The target is a stress-response A/B barrel domain-containing protein from Bacteroidales.

Target sequence: MLKHVVLFSLDGFETQEEKLIVLAKIKLELERLPESISALRSMKVSVNENPKESYDFMLEALVESIEALPLYADHPDHVEVVRSLIKPYLKARACVDYSVE

Starting nanobody, numbered sequentially along the chain: QVQLVESGGGMVQPGGSLRLSCAASGFIIRNATMHWVRRAPGKGPEWVSTISSDEGSTSYADSVEGRFTISRDNAKNTLYLQMNSLKPEDTALYYCAKQTKGKGKRIKFYWGQGTQVTVSS

Co-folded model of the target and the binder:
């Protein structure tokens, strides 16, 4: 199995309250994706609680392999979440992929 | 013009209940995604709950799930937050918000003035 871990930093919110609402919506929509994306075995989103750190949230996606990753990444449901909720605010992205048992 | 007016806050003992109201004007509440957010003294804001525009599906922060219920009355154009089993940690200024639709655009919000909830013995 492959673990796909991505950190996101978001910007462009008018208030901190608006940022929190968008983060909550991102978490809900990403964590629902295994219901419709068969290549995605699991999805966990964790929101940063430490204000001294610069990344706002992390996702952990479990897929079968690096070769299977596009089946999740390019799936219309995933693309829609990214386009509508993440891309408009995206400041920085970092990613690590590694094998797990 | 869009307006949101919260009411129903007050002082209550731990374990008590309150129902907050958010009266909406300038739009039809059934067609909107609506939120509750709170800000405790000396702390940053916290998202509390959301009700969607379509099927009215609901979601809650872990800290309030099982104790709070978001709902709306379309005939009165009013959003509610029923708060049960209140704790001192629930003491905050509570705001309602209307979300506007985005289409690759950033989400925008309209806010009320807030209503104060104080949970103390």
């Amino acid at each position: 199995m492959l673990k796909h871990v991505v950190l996101f930093s978001l910007d462009g919110f008018e208030t901190q309250e608006e940022k929190l609402i968008v983060l909550a919506k991102i978490k809900l929509e990403l964590e629902r994706l295994p219901e419709s994306i068969s290549a995605l075995r699991s999805m966990k989103v964790s929101v940063n609680e430490n204000p001294k750190e610069s990344y706002d949230f992390m996702l952990e996606a479990l897929v079968e392999s690096i070769e299977a990753l596009p089946l999740y990444a390019d799936h219309p449901d995933h693309v829609e979440v990214v386009r509508s909720l993440i891309k408009p605010y995206l400041k920085a992205r970092a990613c690590v992929d590694y094998s797990v048992e | 013009q869009v307006q949101l007016v919260e009411s129903g806050g007050g002082m209550v003992q731990p374990g008590g209940s309150l129902r907050l109201s958010c009266a909406a004007s300038g739009f039809i509440i059934r067609n909107a995604t609506m939120h509750w957010v709170r800000r405790a003294p000396g702390k940053g804001p916290e998202w509390v709950s959301t009700i969607s525009s379509d099927e009215g599906s609901t979601s809650y922060a872990d800290s309030v799930e099982g104790r709070f219920t978001i709902s709306r009355d379309n005939a009165k154009n009013t959003l509610y937050l029923q708060m049960n089993s209140l704790k001192p940690e629930d003491t905050a200024l509570y705001y309602c918000a209307k979300q506007t639709k985005g289409k690759g655009k950033r989400i925008k919000f309209y806010w009320g003035q807030g209503t104060q909830v104080t949970v103390s013995s």

All structures and outcomes here are computed rather than measured, with each edit's effect inferred from a model's assessment of the predicted interface.

## Step 1: F109N

Here's what F109N does to this binder: it sharply lowers predicted affinity. F109, in the binder's CDR3 loop, rests against target E18, I21 and V22. With asparagine, no reliable binding pose emerges, probably because a small polar group cannot cover this largely hydrophobic patch. The starting design remains the current lead.

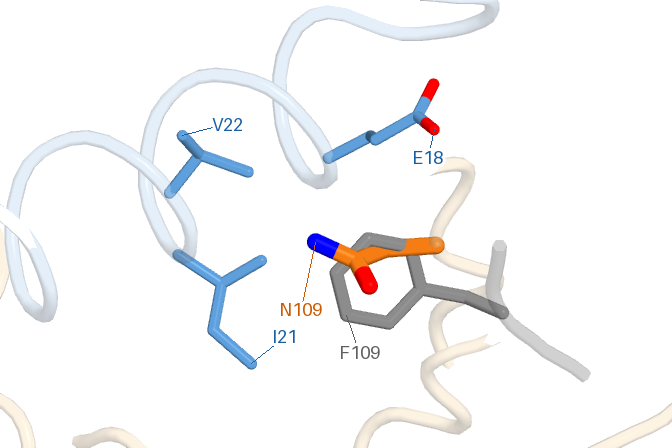
F109N, with the old side chain in gray, the new one in orange, and target E18, I21 and V22 in blue. Throughout, dashed lines are the polar contacts of just the one model drawn; the discussion ignores those that don't recur across predictions.

## Step 2: I107F

The I107F variant is predicted to bind far more strongly than the current lead. This CDR3 position keeps its backbone hydrogen bond to target Y89, while the new ring reaches target V22 and L85. Phenylalanine appears to fill hydrophobic space that isoleucine leaves open. The edit carries forward.

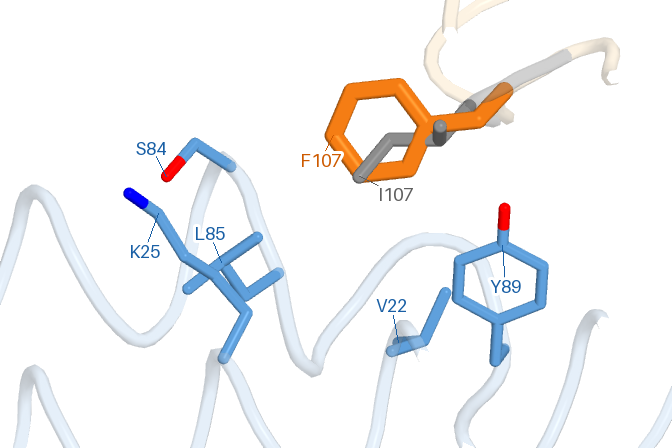
I107F with target V22, L85 and Y89.

## Step 3: A97W

For A97W, computed affinity is far below the current lead's. Alanine, at the base of CDR3, only grazes target I21, and the tryptophan variant has no dependable pose. There may be too little room for such a bulky ring, and the edit is dropped.

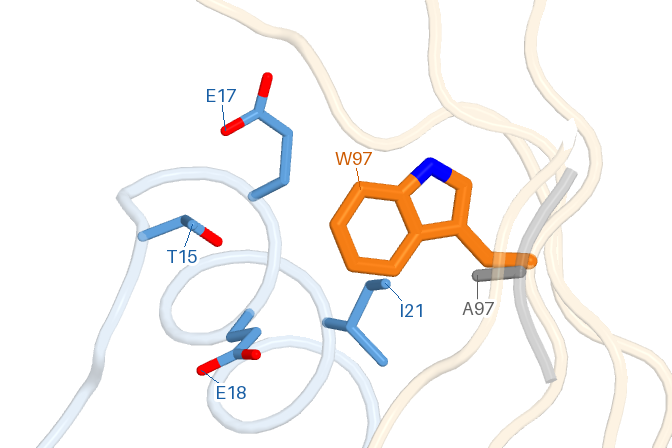
A97W with target T15, E17, E18 and I21.

## Step 4: K105G

Here's what K105G does: it raises predicted affinity. The CDR3 lysine leans on target P88 but brings its positive charge near target R83. Glycine just brushes target S84 and P88, so the gain may come from relieving repulsion or giving the backbone more freedom. K105G joins the current lead.

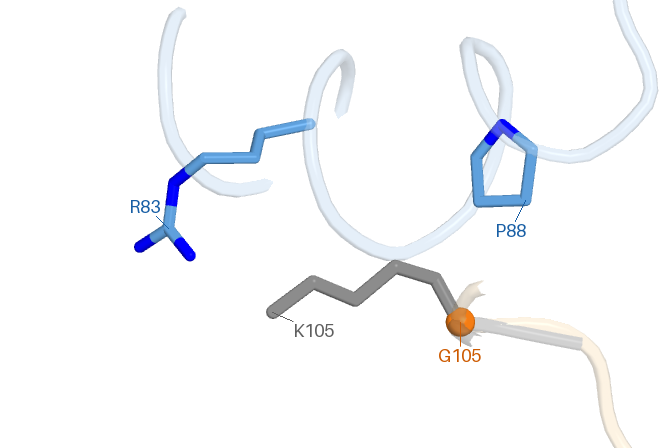
K105G with target R83 and P88.

## Step 5: H35L, S59L, G104V

The variant with H35L, S59L and G104V is a much weaker predicted binder than the current lead. In CDR1, position 35 loosens its contact with target I21. In CDR2, position 59 trades target L28 for glancing contact with E29 and R32. CDR3 position 104 still skims target P88, while binder W111 loses its packing against target E18. Poorer packing may explain the drop, but no single edit can be blamed, and none is kept.

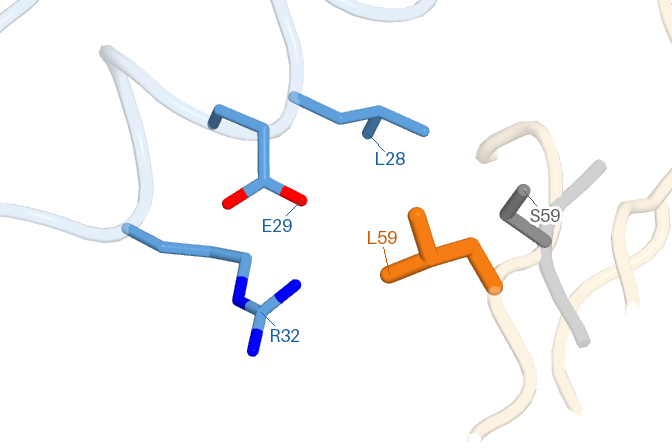
S59L with target L28, E29 and R32.

## Step 6: R106V

With R106V, modelled affinity falls far below the current lead's. The CDR3 arginine lies against target P88 and Y89 and hydrogen bonds to the P88 backbone. Valine keeps the packing, and binder F107 gains contact with target Y89, but the hydrogen bond disappears. That loss is a likely cause, and arginine stays.

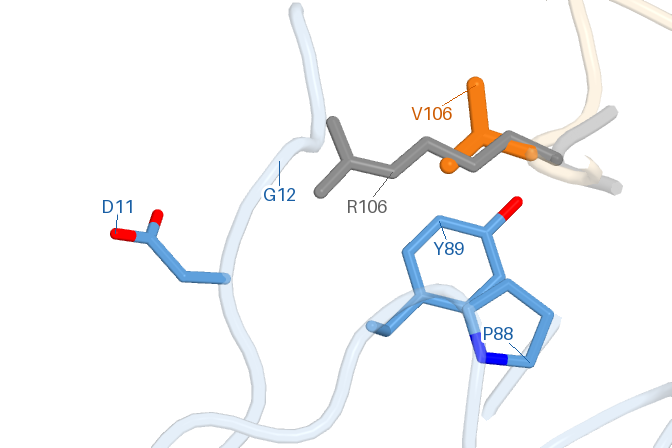
R106V with target G12, P88 and Y89.

## Step 7: G105A

Here's what G105A does: it lowers predicted affinity. Alanine sits more closely against target P88 than glycine does, so the contacts alone do not explain the decline. The current lead keeps glycine.

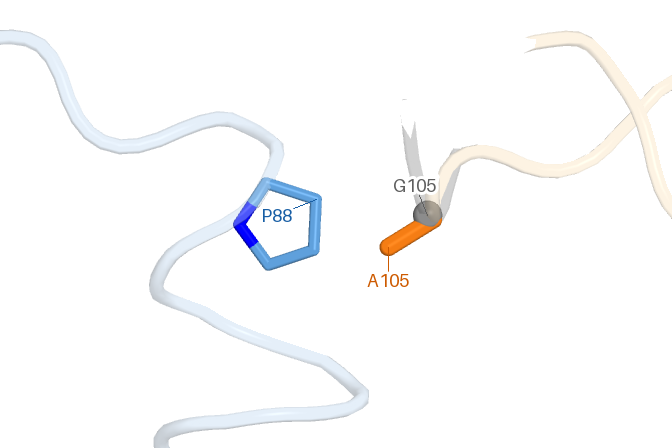
G105A with target P88.

## Step 8: R106H, F107Y, F109H

The variant combining R106H, F107Y and F109H is expected to bind far more weakly than the current lead. The original CDR3 residues span the target from P88 and Y89 to E18, I21 and V22. Shortening the arginine and making both rings more polar leaves no trustworthy pose. The individual effects cannot be separated, and the set is discarded.

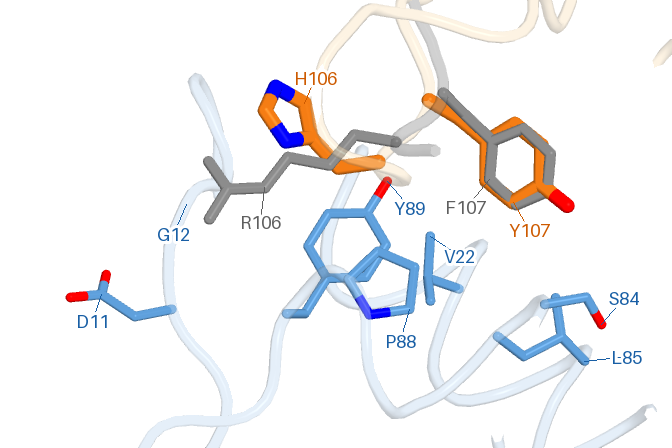
R106H and F107Y, laid onto the earlier design's pose, with target G12, V22, L85, P88 and Y89.

## Step 9: F109T

For F109T, predicted affinity is much lower than the current lead's. Phenylalanine here covers target E18 and I21, whereas the threonine variant cannot be placed with confidence. As with asparagine, a small polar side chain seems a poor substitute, so F109 remains.

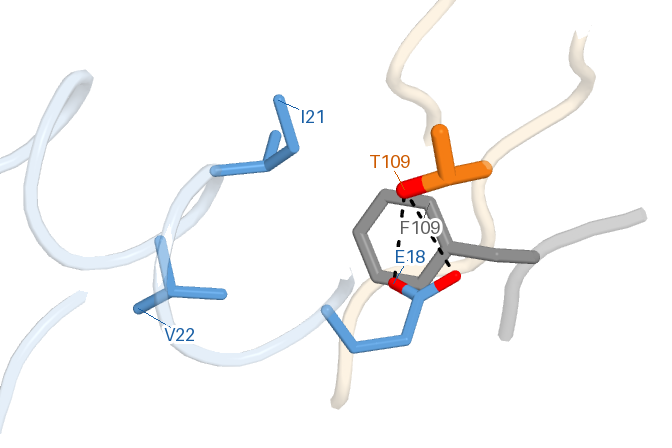
F109T with target E18, I21 and V22.

## Step 10: Q99E, T100S, G104N

Here's what Q99E, T100S and G104N do together: they raise predicted affinity. Binder Q99 scarcely reaches target I21, but E99 lies against target K25 and forms a salt bridge with it. Position 100 has no consistent target contact either way, and 104 still grazes target P88. Binder F107 also gains packing against target K25 and Y89, as does binder F109 against target V22.

The new charge pair is a plausible contributor, though no variant isolates it. All three CDR3 edits enter the current lead.

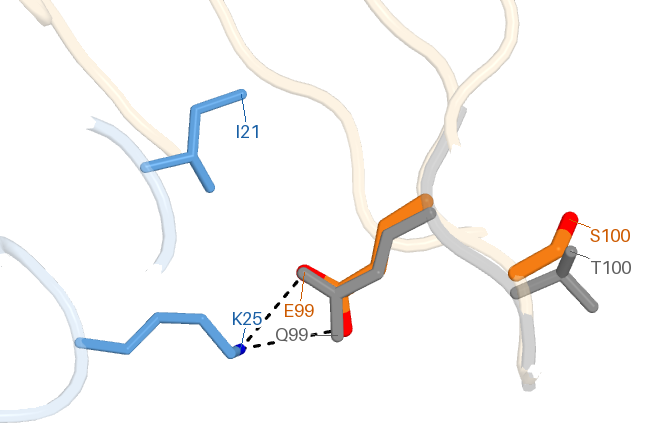
Q99E and T100S with target I21 and K25.

## Step 11: R106I

The R106I variant is predicted to bind much more weakly than the current lead. Isoleucine still touches target P88, but loses Y89 and the hydrogen bonds to the G12 and P88 backbone. The pose shifts too: despite some new contacts, binder H35 and V37 leave target I21, and binder R39 loses its salt bridge to target E17. Arginine may help hold the binder's orientation, and it is retained.

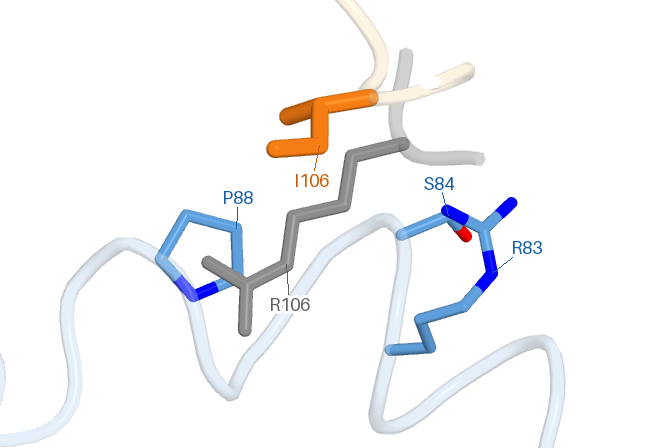
R106I, with the old binder laid onto the new pose, alongside target R83, S84 and P88.

## Step 12: G105D, F107M, F109V

With G105D, F107M and F109V, computed affinity is far lower than the current lead's. Binder D105 meets target P88. Binder M107 keeps its backbone hydrogen bond and touches target I21 and V22, but gives up packing against K25, L85 and Y89. Binder V109 loses target V22.

Removing both rings may outweigh a new salt bridge between binder K108 and target E14, although the aspartate could also contribute. None of these edits is kept.

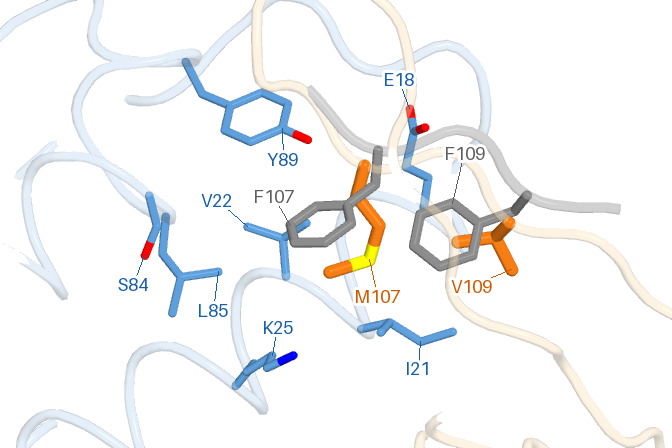
F107M and F109V with target I21, V22, K25, L85 and Y89.

## Step 13: S59G, E99D, F109Y

Here's what S59G, E99D and F109Y do: they lower modelled affinity. Glycine nearly loses touch with target L28, the shorter aspartate keeps the salt bridge to target K25 without the packing, and tyrosine misses target V22. These losses may add up despite new contacts elsewhere. The current lead is unchanged.

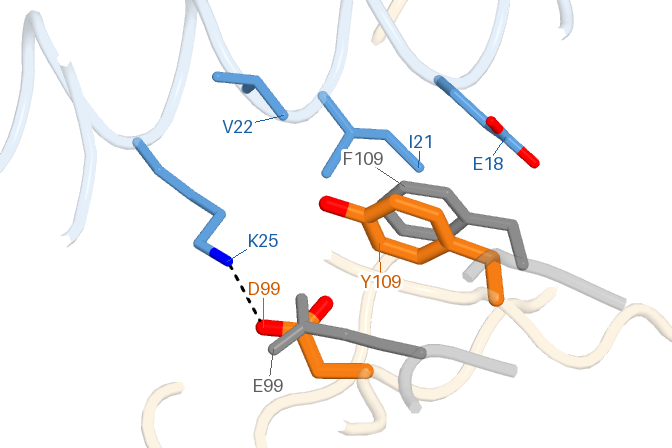
F109Y and E99D with target E18, I21, V22 and K25.

## Step 14: G105A

The G105A variant is predicted to bind about as well as the current lead. Alanine again settles against target P88, and binder R106 now adds packing against target G12. The contrast with step 7 suggests that alanine's effect depends on the surrounding loop. With no clear gain, glycine stays.

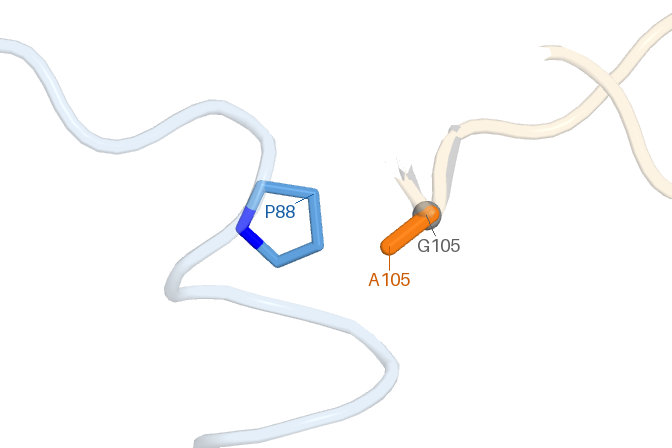
G105A with target P88.

## Step 15: F107Y

For F107Y, predicted affinity is lower than the current lead's. Tyrosine retains target K25, L85 and the backbone hydrogen bond to target Y89, but no longer nestles against V22 or Y89. Its hydroxyl probably fits poorly in this mostly nonpolar site, and phenylalanine is retained.

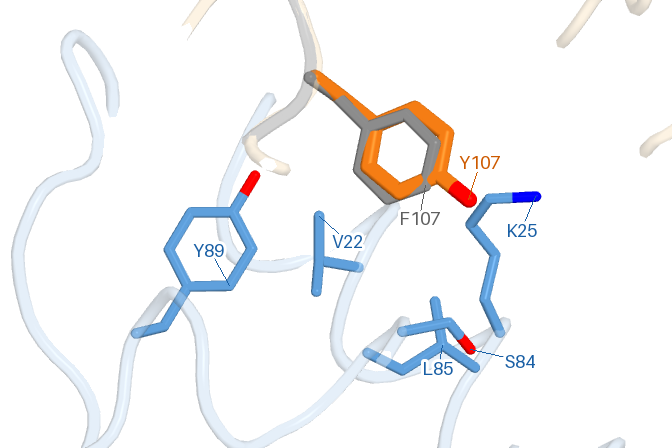
F107Y with target V22, K25, L85 and Y89.

## Step 16: S59Y, N104L, F109M

Here's what S59Y, N104L and F109M do: they lower expected affinity. Binder Y59 keeps target L28 and adds a hydrogen bond to R32, while binder L104 stays peripheral. Methionine loses target V22, and the binder's framework residue Y95 loses its hydrogen bond and packing with target E17. The losses may outweigh the gains, though each edit's share is unclear. The set is dropped.

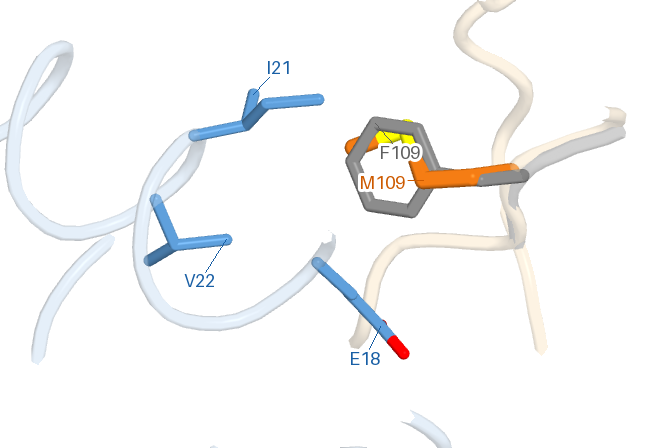
F109M with target E18, I21 and V22.

## Step 17: R106E

The R106E variant is a far weaker predicted binder than the current lead. Glutamate cannot donate arginine's hydrogen bonds to the target backbone at G12 and P88, and it only skims Y89. Together with valine and isoleucine, this suggests a need for a long hydrogen bond donor. Arginine stays.

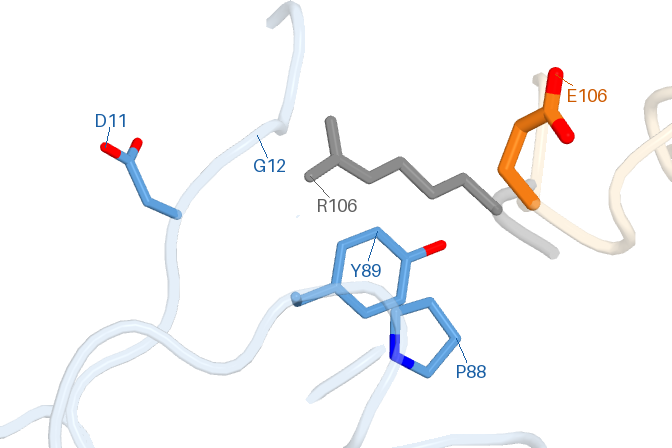
R106E with target D11, G12, P88 and Y89.

## The final design

The best design overall comes from step 10 and carries Q99E, T100S, G104N, K105G and I107F. It has a confidently modelled interface and is predicted to bind far more strongly than the start.

Final sequence: QVQLVESGGGMVQPGGSLRLSCAASGFIIRNATMHWVRRAPGKGPEWVSTISSDEGSTSYADSVEGRFTISRDNAKNTLYLQMNSLKPEDTALYYCAKESKGKNGRFKFYWGQGTQVTVSS

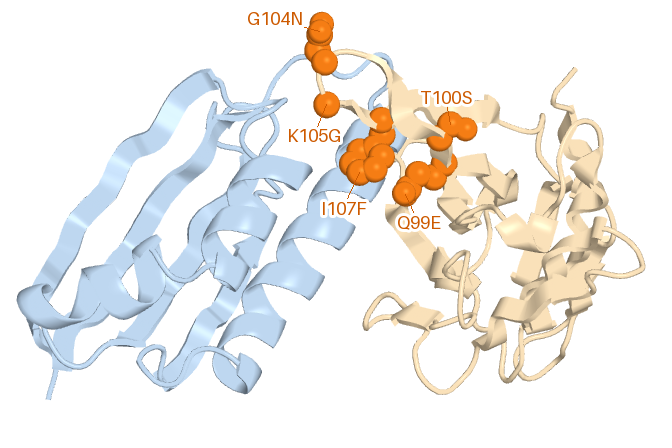
The final complex, with the target in pale blue, the binder in pale orange, and side chains that differ from the start as orange spheres.

## What this target wants

The predictions favor a CDR3 that links the target's helix around I21 to its loop at P88 and Y89. On the binder, that means phenylalanines at 107 and 109 for hydrophobic packing, and arginine at 106 for hydrogen bonds to the target backbone. Glycine suits 105, with alanine tolerated in the final loop, and glutamate at 99 appears well matched to target K25.

The binder's H35, V37, P45, W47, S59 and W111 line the same helix, while its R39 and Y95 engage target E17. The predictions argue against tryptophan at binder position 97, lysine at 105, branched hydrophobic or acidic residues at 106, an added hydroxyl at 107, and small polar side chains at 109.